# Reading an antibody interface on a phosphotransferase EIIB protein

The starting design is an antibody Fv that sits over a loop and the neighbouring helices of its target, a phosphotransferase system EIIB component type 2/3 domain-containing protein from Erysipelotrichaceae.

Target sequence (possibly a single domain): MKKIILLCIHGMSAHLIAQKLQEALPETEIISMGIEQLAINDEISQILLAPQIRYCENELKNTYPNILIQVISMDNYASMDVMGIIEECKI

Starting design: VH: QVQLVQSGAELKKPGASVKLSCKASGYTFEEYIMSWVKQATGQGLEWIGEILLRINFTYYNEKFKGRATLTADKSTSTAYMELRSLRSEDSAVYFCARSKSGIGLDIWGTGTTVTVSS VL: DIQMTQSPSSLSASVGDRVTITCKASDHVLIDLAWYQQKPGQAPRLLISGASILETGVPSRFSGSGTGKDYTLTISSLQPEDFATYYCQQSFDAPETFGGGTKVEIK

Here is the predicted structure of the unmutated complex.
Amino acid sequence: MKKIILLCIHGMSAHLIAQKLQEALPETEIISMGIEQLAINDEISQILLAPQIRYCENELKNTYPNILIQVISMDNYASMDVMGIIEECKI
Amino acid sequence: QVQLVQSGAELKKPGASVKLSCKASGYTFEEYIMSWVKQATGQGLEWIGEILLRINFTYYNEKFKGRATLTADKSTSTAYMELRSLRSEDSAVYFCARSKSGIGLDIWGTGTTVTVSS
Amino acid sequence: DIQMTQSPSSLSASVGDRVTITCKASDHVLIDLAWYQQKPGQAPRLLISGASILETGVPSRFSGSGTGKDYTLTISSLQPEDFATYYCQQSFDAPETFGGGTKVEIK
């Protein structure tokens, strides 16, 4: 079972995106989580960064070098383009 | 009780620096994000930046780039903002405020008035 | 940067009136919008997160709605303690930005 974290910092938009991703990927567990609550375990295959925390990409890659970390583009995020996010982030 | 207690008023000359403190109590300091907000007299609110305590990372509004430094001391649950090369337009009340995902700035400090006069 | 245009800049109203304040973003903010109340000499107080979620302890006469670029704060029946300045704030993309404020005054 594939588990993916959608990591955010503010607001509720990441919850909306995570819900849409979960609907499109019924065999994958999609977990939205704030960066202040980040908890990593061995089951996590990928972290998607909401575009509003894209400035944290390098720091997070340094902290978690063994996890695939990818930023969702602002265009795909703002339009809630779930299939675009899946292609872009190679889910 | 959850509260943010800020340091007292500051009177500075142009070109000086100021370092403001914001002591948190009543909650787990590193489980929240700390932001700093400026309000000049009779003006609106302007975001200065934030410190992400979980990963010890800072991000700044470009308007304050190079002049503002956000730090924190987790052992004392205290956030700091240093503003360098002060100008008259830096005269304002400065607030610290916490947030986390899904919730806006839910607790604000009392504010620190900084006055920059020649 | 995403700019928030708040209107009106001020309004006069009587106790019991229905008050509506709007906030328009220069780009999509996808419900990452908060509303604050500020009285003179005080820090702002969070009223609403996520465009529509009322914060604990905030009276139910306050409500928020909107999506995309257009957001509204409504006070269904204005009370004496509601005379204040109100601000919206987007947290969709840094730098986080506030609207210019709406001063609600007694008529």

Residues are numbered sequentially along each chain. All structures here are computed, as is every verdict on whether binding rises, falls or holds; nothing is measured.

VH and VL meet around the target's I9–G11 loop. VH S101 and G102 hydrogen-bond to its backbone, while VH E50 and VL E96 hydrogen-bond to target H10. CDR-H2 covers target I35, Y55 and C56. On the other side, VL D32 bonds to target M12 and S13, VL L30 and F92 rest against target Y77, and VL D93 forms a salt bridge with target R54.

Each variant is built on and compared with the baseline, the best design so far.

## VH G102A and VL L30Y

Do VH G102A and VL L30Y impair binding? Yes, binding is predicted to suffer. In CDR-H3, alanine loses glycine's backbone hydrogen bond to target G11. In CDR-L1, leucine lies against target S13, Y77 and M80, whereas tyrosine leaves Y77 and only grazes the surface. Either loss could be responsible.

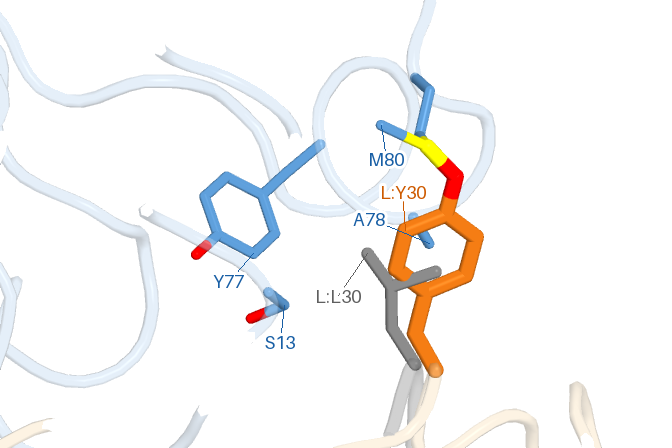
VL L30Y beside target S13, Y77, A78 and M80, with the old side chain gray, the new one orange and target residues blue. Each close-up shows one of several predicted models, with close polar atoms joined by dashes; the text follows the consensus of the predictions, so the two can differ.

## VH F57T and Y59L

Is the VH F57T/Y59L variant a stronger binder than the baseline, or a weaker one? Neither; it is modelled as roughly equivalent. Both smaller CDR-H2 side chains still touch target Y55, although position 57 lets go of target C56. Aromatic rings seem dispensable here, but the baseline stays.

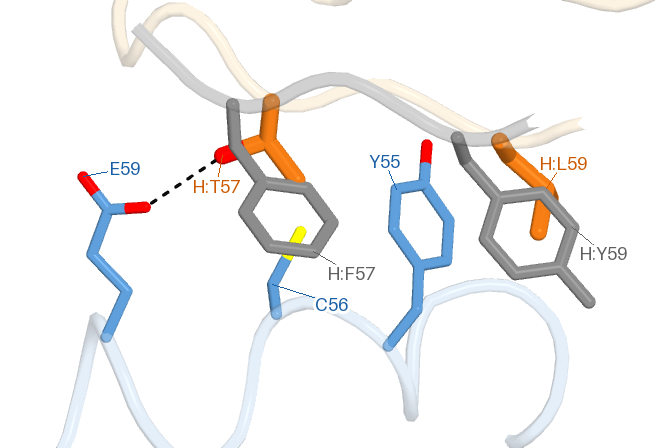
VH F57T and Y59L near target Y55, C56 and E59.

## VH L52F and VL L30F

Would VH L52F with VL L30F make a stronger or a weaker candidate? Weaker, the prediction suggests. Both rings keep the leucines' contacts, with VH F52 adding target Y55 and VL F30 adding target I17. However, VH I55 loses target C56, VL I31 loses target L16, and VL D32 fits less closely against target S13. The added bulk may unseat its neighbours.

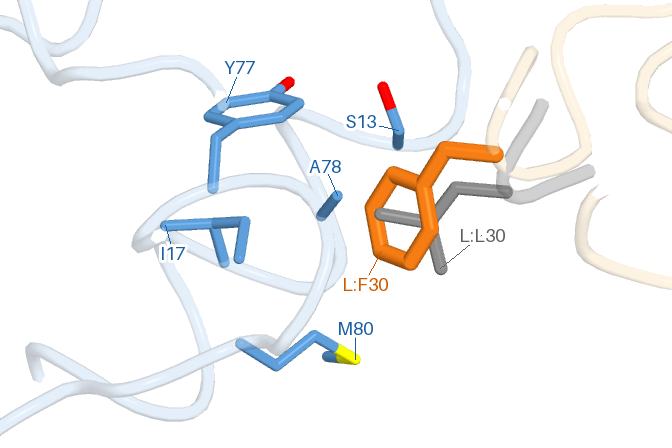
VL L30F among target S13, I17, Y77, A78 and M80.

## VL L30Y and E96Y

True or false: VL L30Y with E96Y would boost affinity. False; predicted affinity goes down. VL Y30 hydrogen-bonds to the backbone of target A78 but abandons S13, Y77 and M80. In CDR-L3, Y96 still touches target H10 without glutamate's hydrogen bond. The recurrence of L30Y casts suspicion on it, though it is not tested alone.

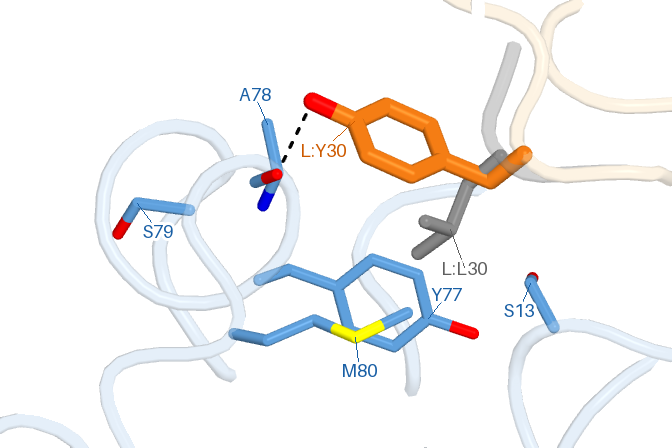
VL L30Y near target S13, Y77, A78 and M80.

## VH K100N

Does VH K100N impair binding? No; predicted binding is essentially intact. Asparagine lies against target E36 as lysine does, though neighbouring VH S101 loses a bond to the backbone of target G34. The positive charge apparently contributes little, despite the nearby acid. The baseline keeps lysine.

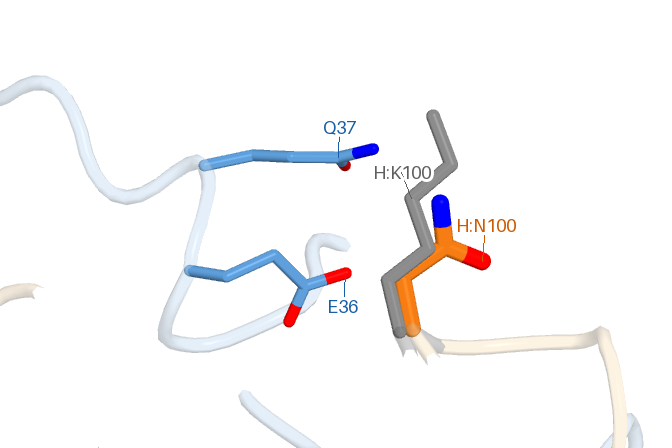
VH K100N next to target E36 and Q37.

## VH I55F and VL D32W

Which better describes the variant with VH I55F and VL D32W: stronger than the baseline, or weaker? Much weaker, by prediction. The complex has no reliable modelled arrangement, so new contacts cannot be read. In the baseline, VH I55 touches target I35 and C56, and VL D32 bonds to the backbone of target M12 and S13 and to the S13 side chain. Aspartate suits the exposed backbone NH groups at the start of a helix. Bulky tryptophan cannot accept such bonds, making it the likelier cause.

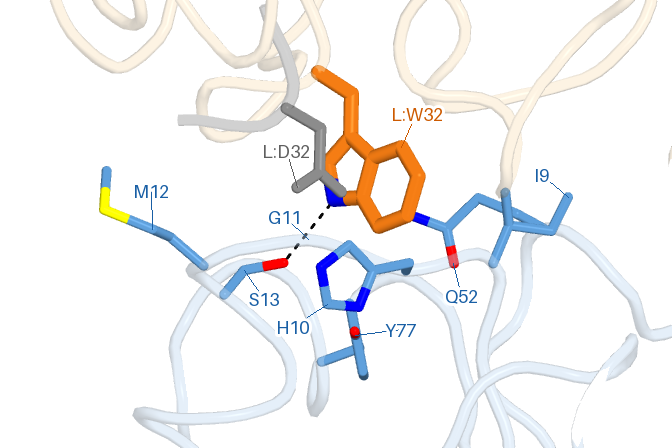
VL D32W by target H10, G11, M12 and S13.

## VH L52I

Would VH L52I be a stronger or a weaker candidate? Stronger, according to the model. Isoleucine keeps leucine's contacts with target I9 and I35, while VH I33 gains target E36 and VH R54 gains target Q37. VH S101 loses its bond to target G34. Branching nearer the backbone may seat the loop better on this hydrophobic patch without adding volume. The edit joins the baseline.

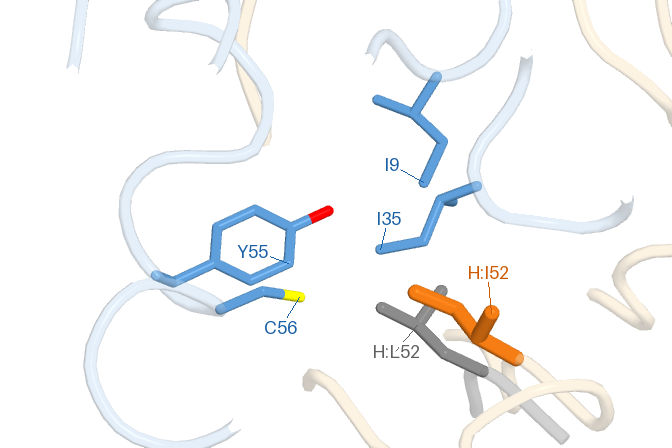
VH L52I against target I9, I35, Y55 and C56.

## VL I53M

True or false: VL I53M would raise affinity. False; computed affinity stays about level. Either side chain at this CDR-L2 position touches only target M12, so one hydrophobic group seems to serve as well as the other. Isoleucine remains.

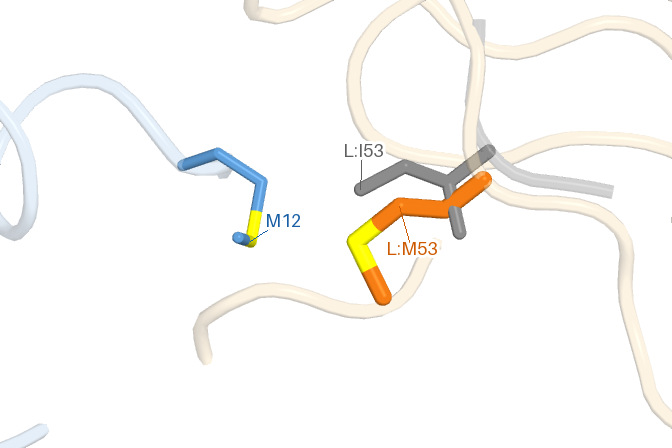
VL I53M beside target M12.

## VH S101L and G102K

Do VH S101L and G102K impair binding? No; binding is expected to be much the same. Leucine gives up serine's side-chain bond to target E36, keeps the backbone one, and nestles against target C8–H10, M33 and G34. Lysine reaches target M12 and H15, retaining glycine's backbone bond to G11 but not to H10. New packing may offset lost hydrogen bonds. Neither edit is kept.

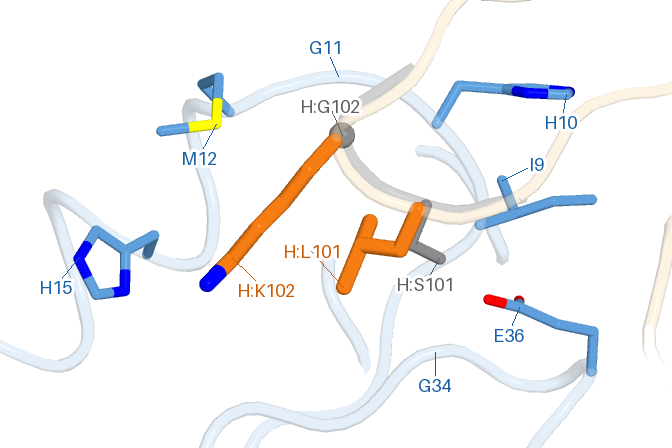
VH S101L and G102K among target I9, H10, G11, M12, H15, G34 and E36.

## VL L30Y and S91T

Is the VL L30Y/S91T variant a stronger binder or a weaker one? A weaker one, as modelled. Tyrosine again trades target S13, Y77 and M80 for A78. In CDR-L3, serine sits against target H10, while threonine only brushes H10 and G11. Both positions lose contact, so the blame cannot be divided.

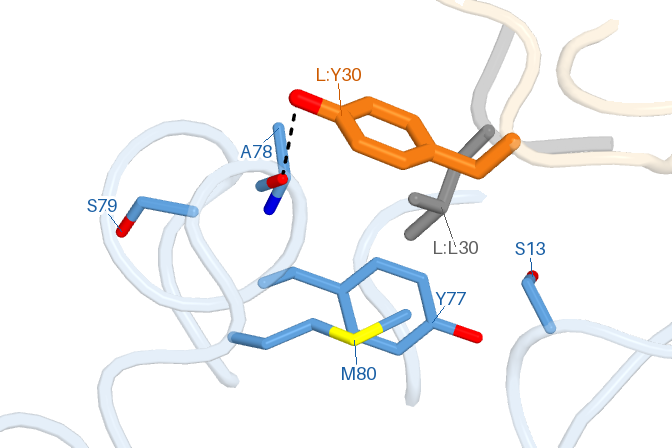
VL L30Y near target S13, Y77, A78 and M80.

## VH I55K and I103H

Would VH I55K with I103H give a stronger or a weaker candidate? Weaker, it seems from the prediction. Lysine scarcely reaches target I35, which isoleucine covers, and VH R54 loses target E36 and Q37. Position 103 makes no lasting target contact with either residue. A charge probably suits the I35 patch poorly, though histidine could act indirectly.

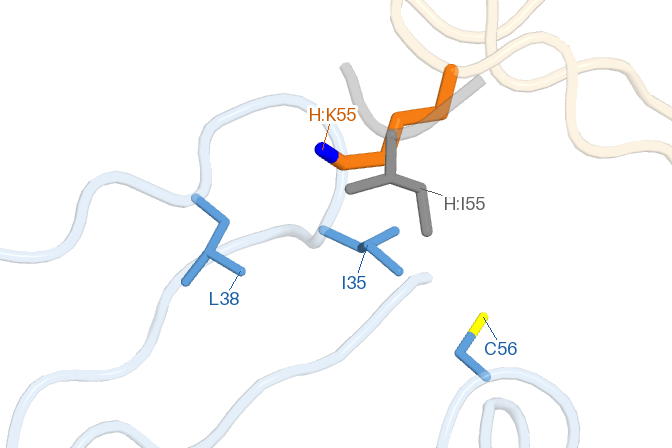
VH I55K near target I35, L38 and C56.

## VH S101T and G102F

True or false: VH S101T with G102F would boost affinity. True, predicted affinity goes up. Threonine keeps serine's bonds to target E36, adds one to the backbone of target C8, and fits against C8, I9 and G34. It also takes over glycine's backbone bonds to target H10 and G11. Phenylalanine spreads across target C8, G11, M12, H15 and M33, and VL S91 gains a bond to the H10 backbone. The pair appears to add packing while preserving the polar network, and both edits enter the baseline.

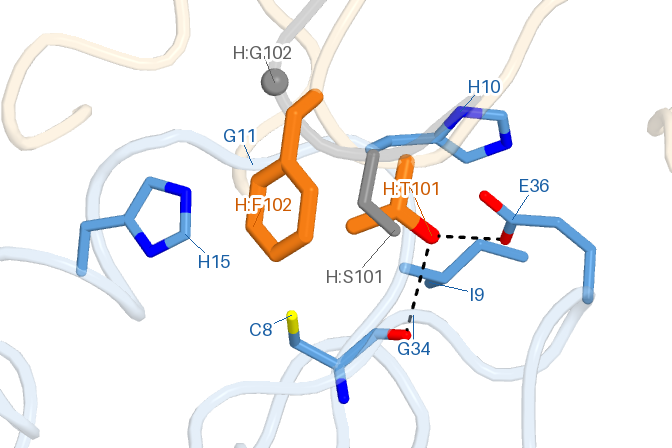
VH S101T and G102F among target C8, I9, H10, G11, H15, G34 and E36.

## VH F102E

Does VH F102E impair binding? No; modelled binding holds about steady. Glutamate gives up the ring's contacts with target C8, G11 and M33, but still touches M12 and H15 and hydrogen-bonds to H15. VH T101 loses its backbone bond to target H10. The new polar contact may compensate, and the ring is apparently not essential. Phenylalanine stays in the baseline.

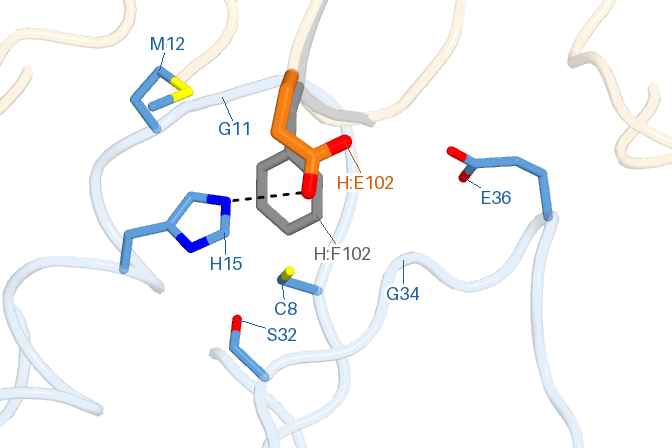
VH F102E near target C8, G11, M12 and H15.

## VL L30D

Which better describes VL L30D: a stronger binder than the baseline, or a weaker one? A far weaker one, by prediction. Leucine now covers target S13, Y77, A78 and M80; aspartate loses Y77 and merely skims the rest. Across the interface, VH R54 and T101 lose bonds to the backbone of target L38 and C8, respectively. This single edit suggests that a short, charged side chain cannot replace leucine on this largely hydrophobic surface.

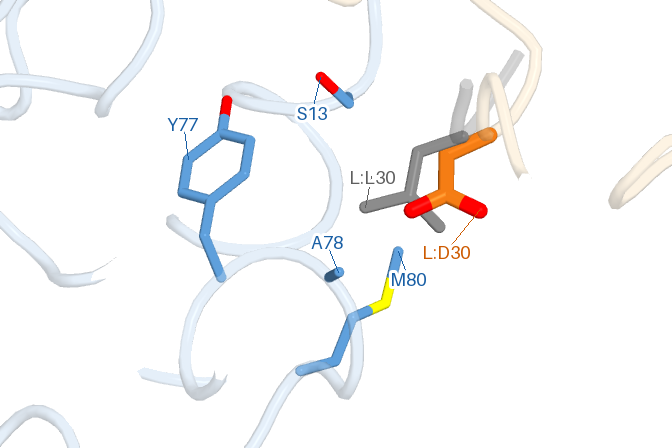
VL L30D beside target S13, Y77, A78 and M80.

## VH I55F and VL E96L

Would VH I55F with VL E96L make a stronger or a weaker candidate? Stronger, as computed. Phenylalanine keeps isoleucine's contact with target I35, and leucine still touches target H10 without glutamate's hydrogen bond. CDR-H2 resettles: VH I52 gains target Y55, VH R54 moves from target E36 and Q37 toward L38, and VH F57 trades target Y55 for L60.

Better packing or removal of a partly buried charge could explain the gain, and both edits are kept. The tolerance of I55F here also points to VL D32W as the cause of the earlier large drop.

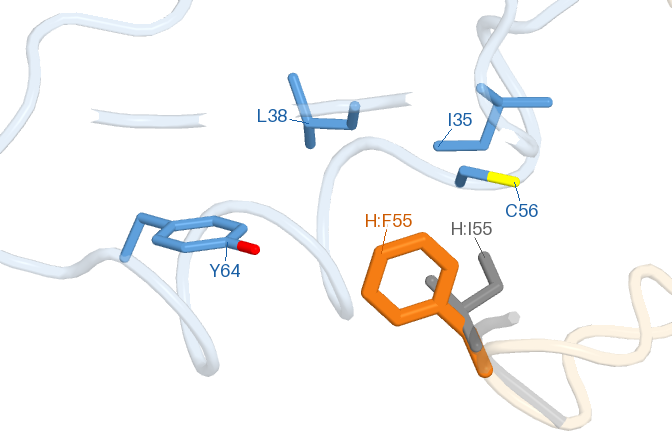
VH I55F near target I35, L38, C56 and Y64.

## The resulting design

The best design carries VH L52I, I55F, S101T and G102F with VL E96L. Its interface is confidently modelled, and it is predicted to bind far better than the starting design.

Final design: VH: QVQLVQSGAELKKPGASVKLSCKASGYTFEEYIMSWVKQATGQGLEWIGEIILRFNFTYYNEKFKGRATLTADKSTSTAYMELRSLRSEDSAVYFCARSKTFIGLDIWGTGTTVTVSS VL: DIQMTQSPSSLSASVGDRVTITCKASDHVLIDLAWYQQKPGQAPRLLISGASILETGVPSRFSGSGTGKDYTLTISSLQPEDFATYYCQQSFDAPLTFGGGTKVEIK

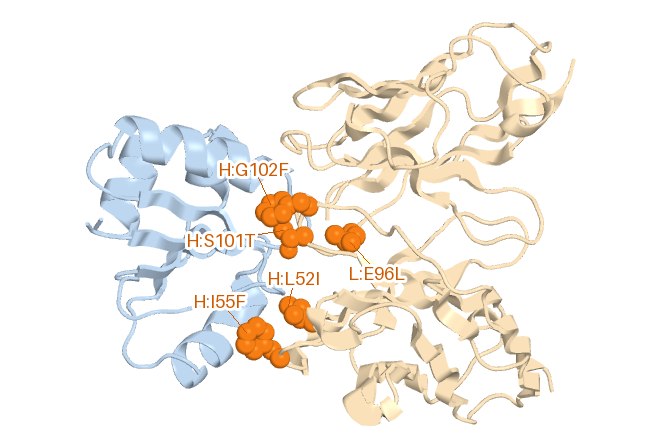
The whole final complex, with the target pale blue, the binder pale orange and side chains that differ from the start as orange spheres.

## What this target wants from a binder

The predictions favor a polar grip on the target's C8–S13 stretch, flanked by hydrophobic contacts. VH T101 supplies hydrogen bonds and compact packing, VL D32 caps the helix at target M12 and S13, and VL S91 bonds to the H10 backbone. VH E50, bonded to target H10 and Y55, and VL D93, paired with target R54, persist but are untested.

On the flanks, the models favor leucine at VL 30 against target Y77, isoleucine at VH 52 against target I9 and I35, and a hydrophobic residue at VH 55. Leucine at VL 96 does well alongside VH F55. With VH T101 in place, VH 102 accepts either a ring or a hydrogen-bonding glutamate near target H15. VH 57, 59 and 100 and VL 53 tolerate the replacements tried.

The clearest thing to avoid is aspartate at VL 30. Aromatic rings there, tryptophan at VL 32 and lysine at VH 55 also accompany weaker predicted binding, though only in paired edits.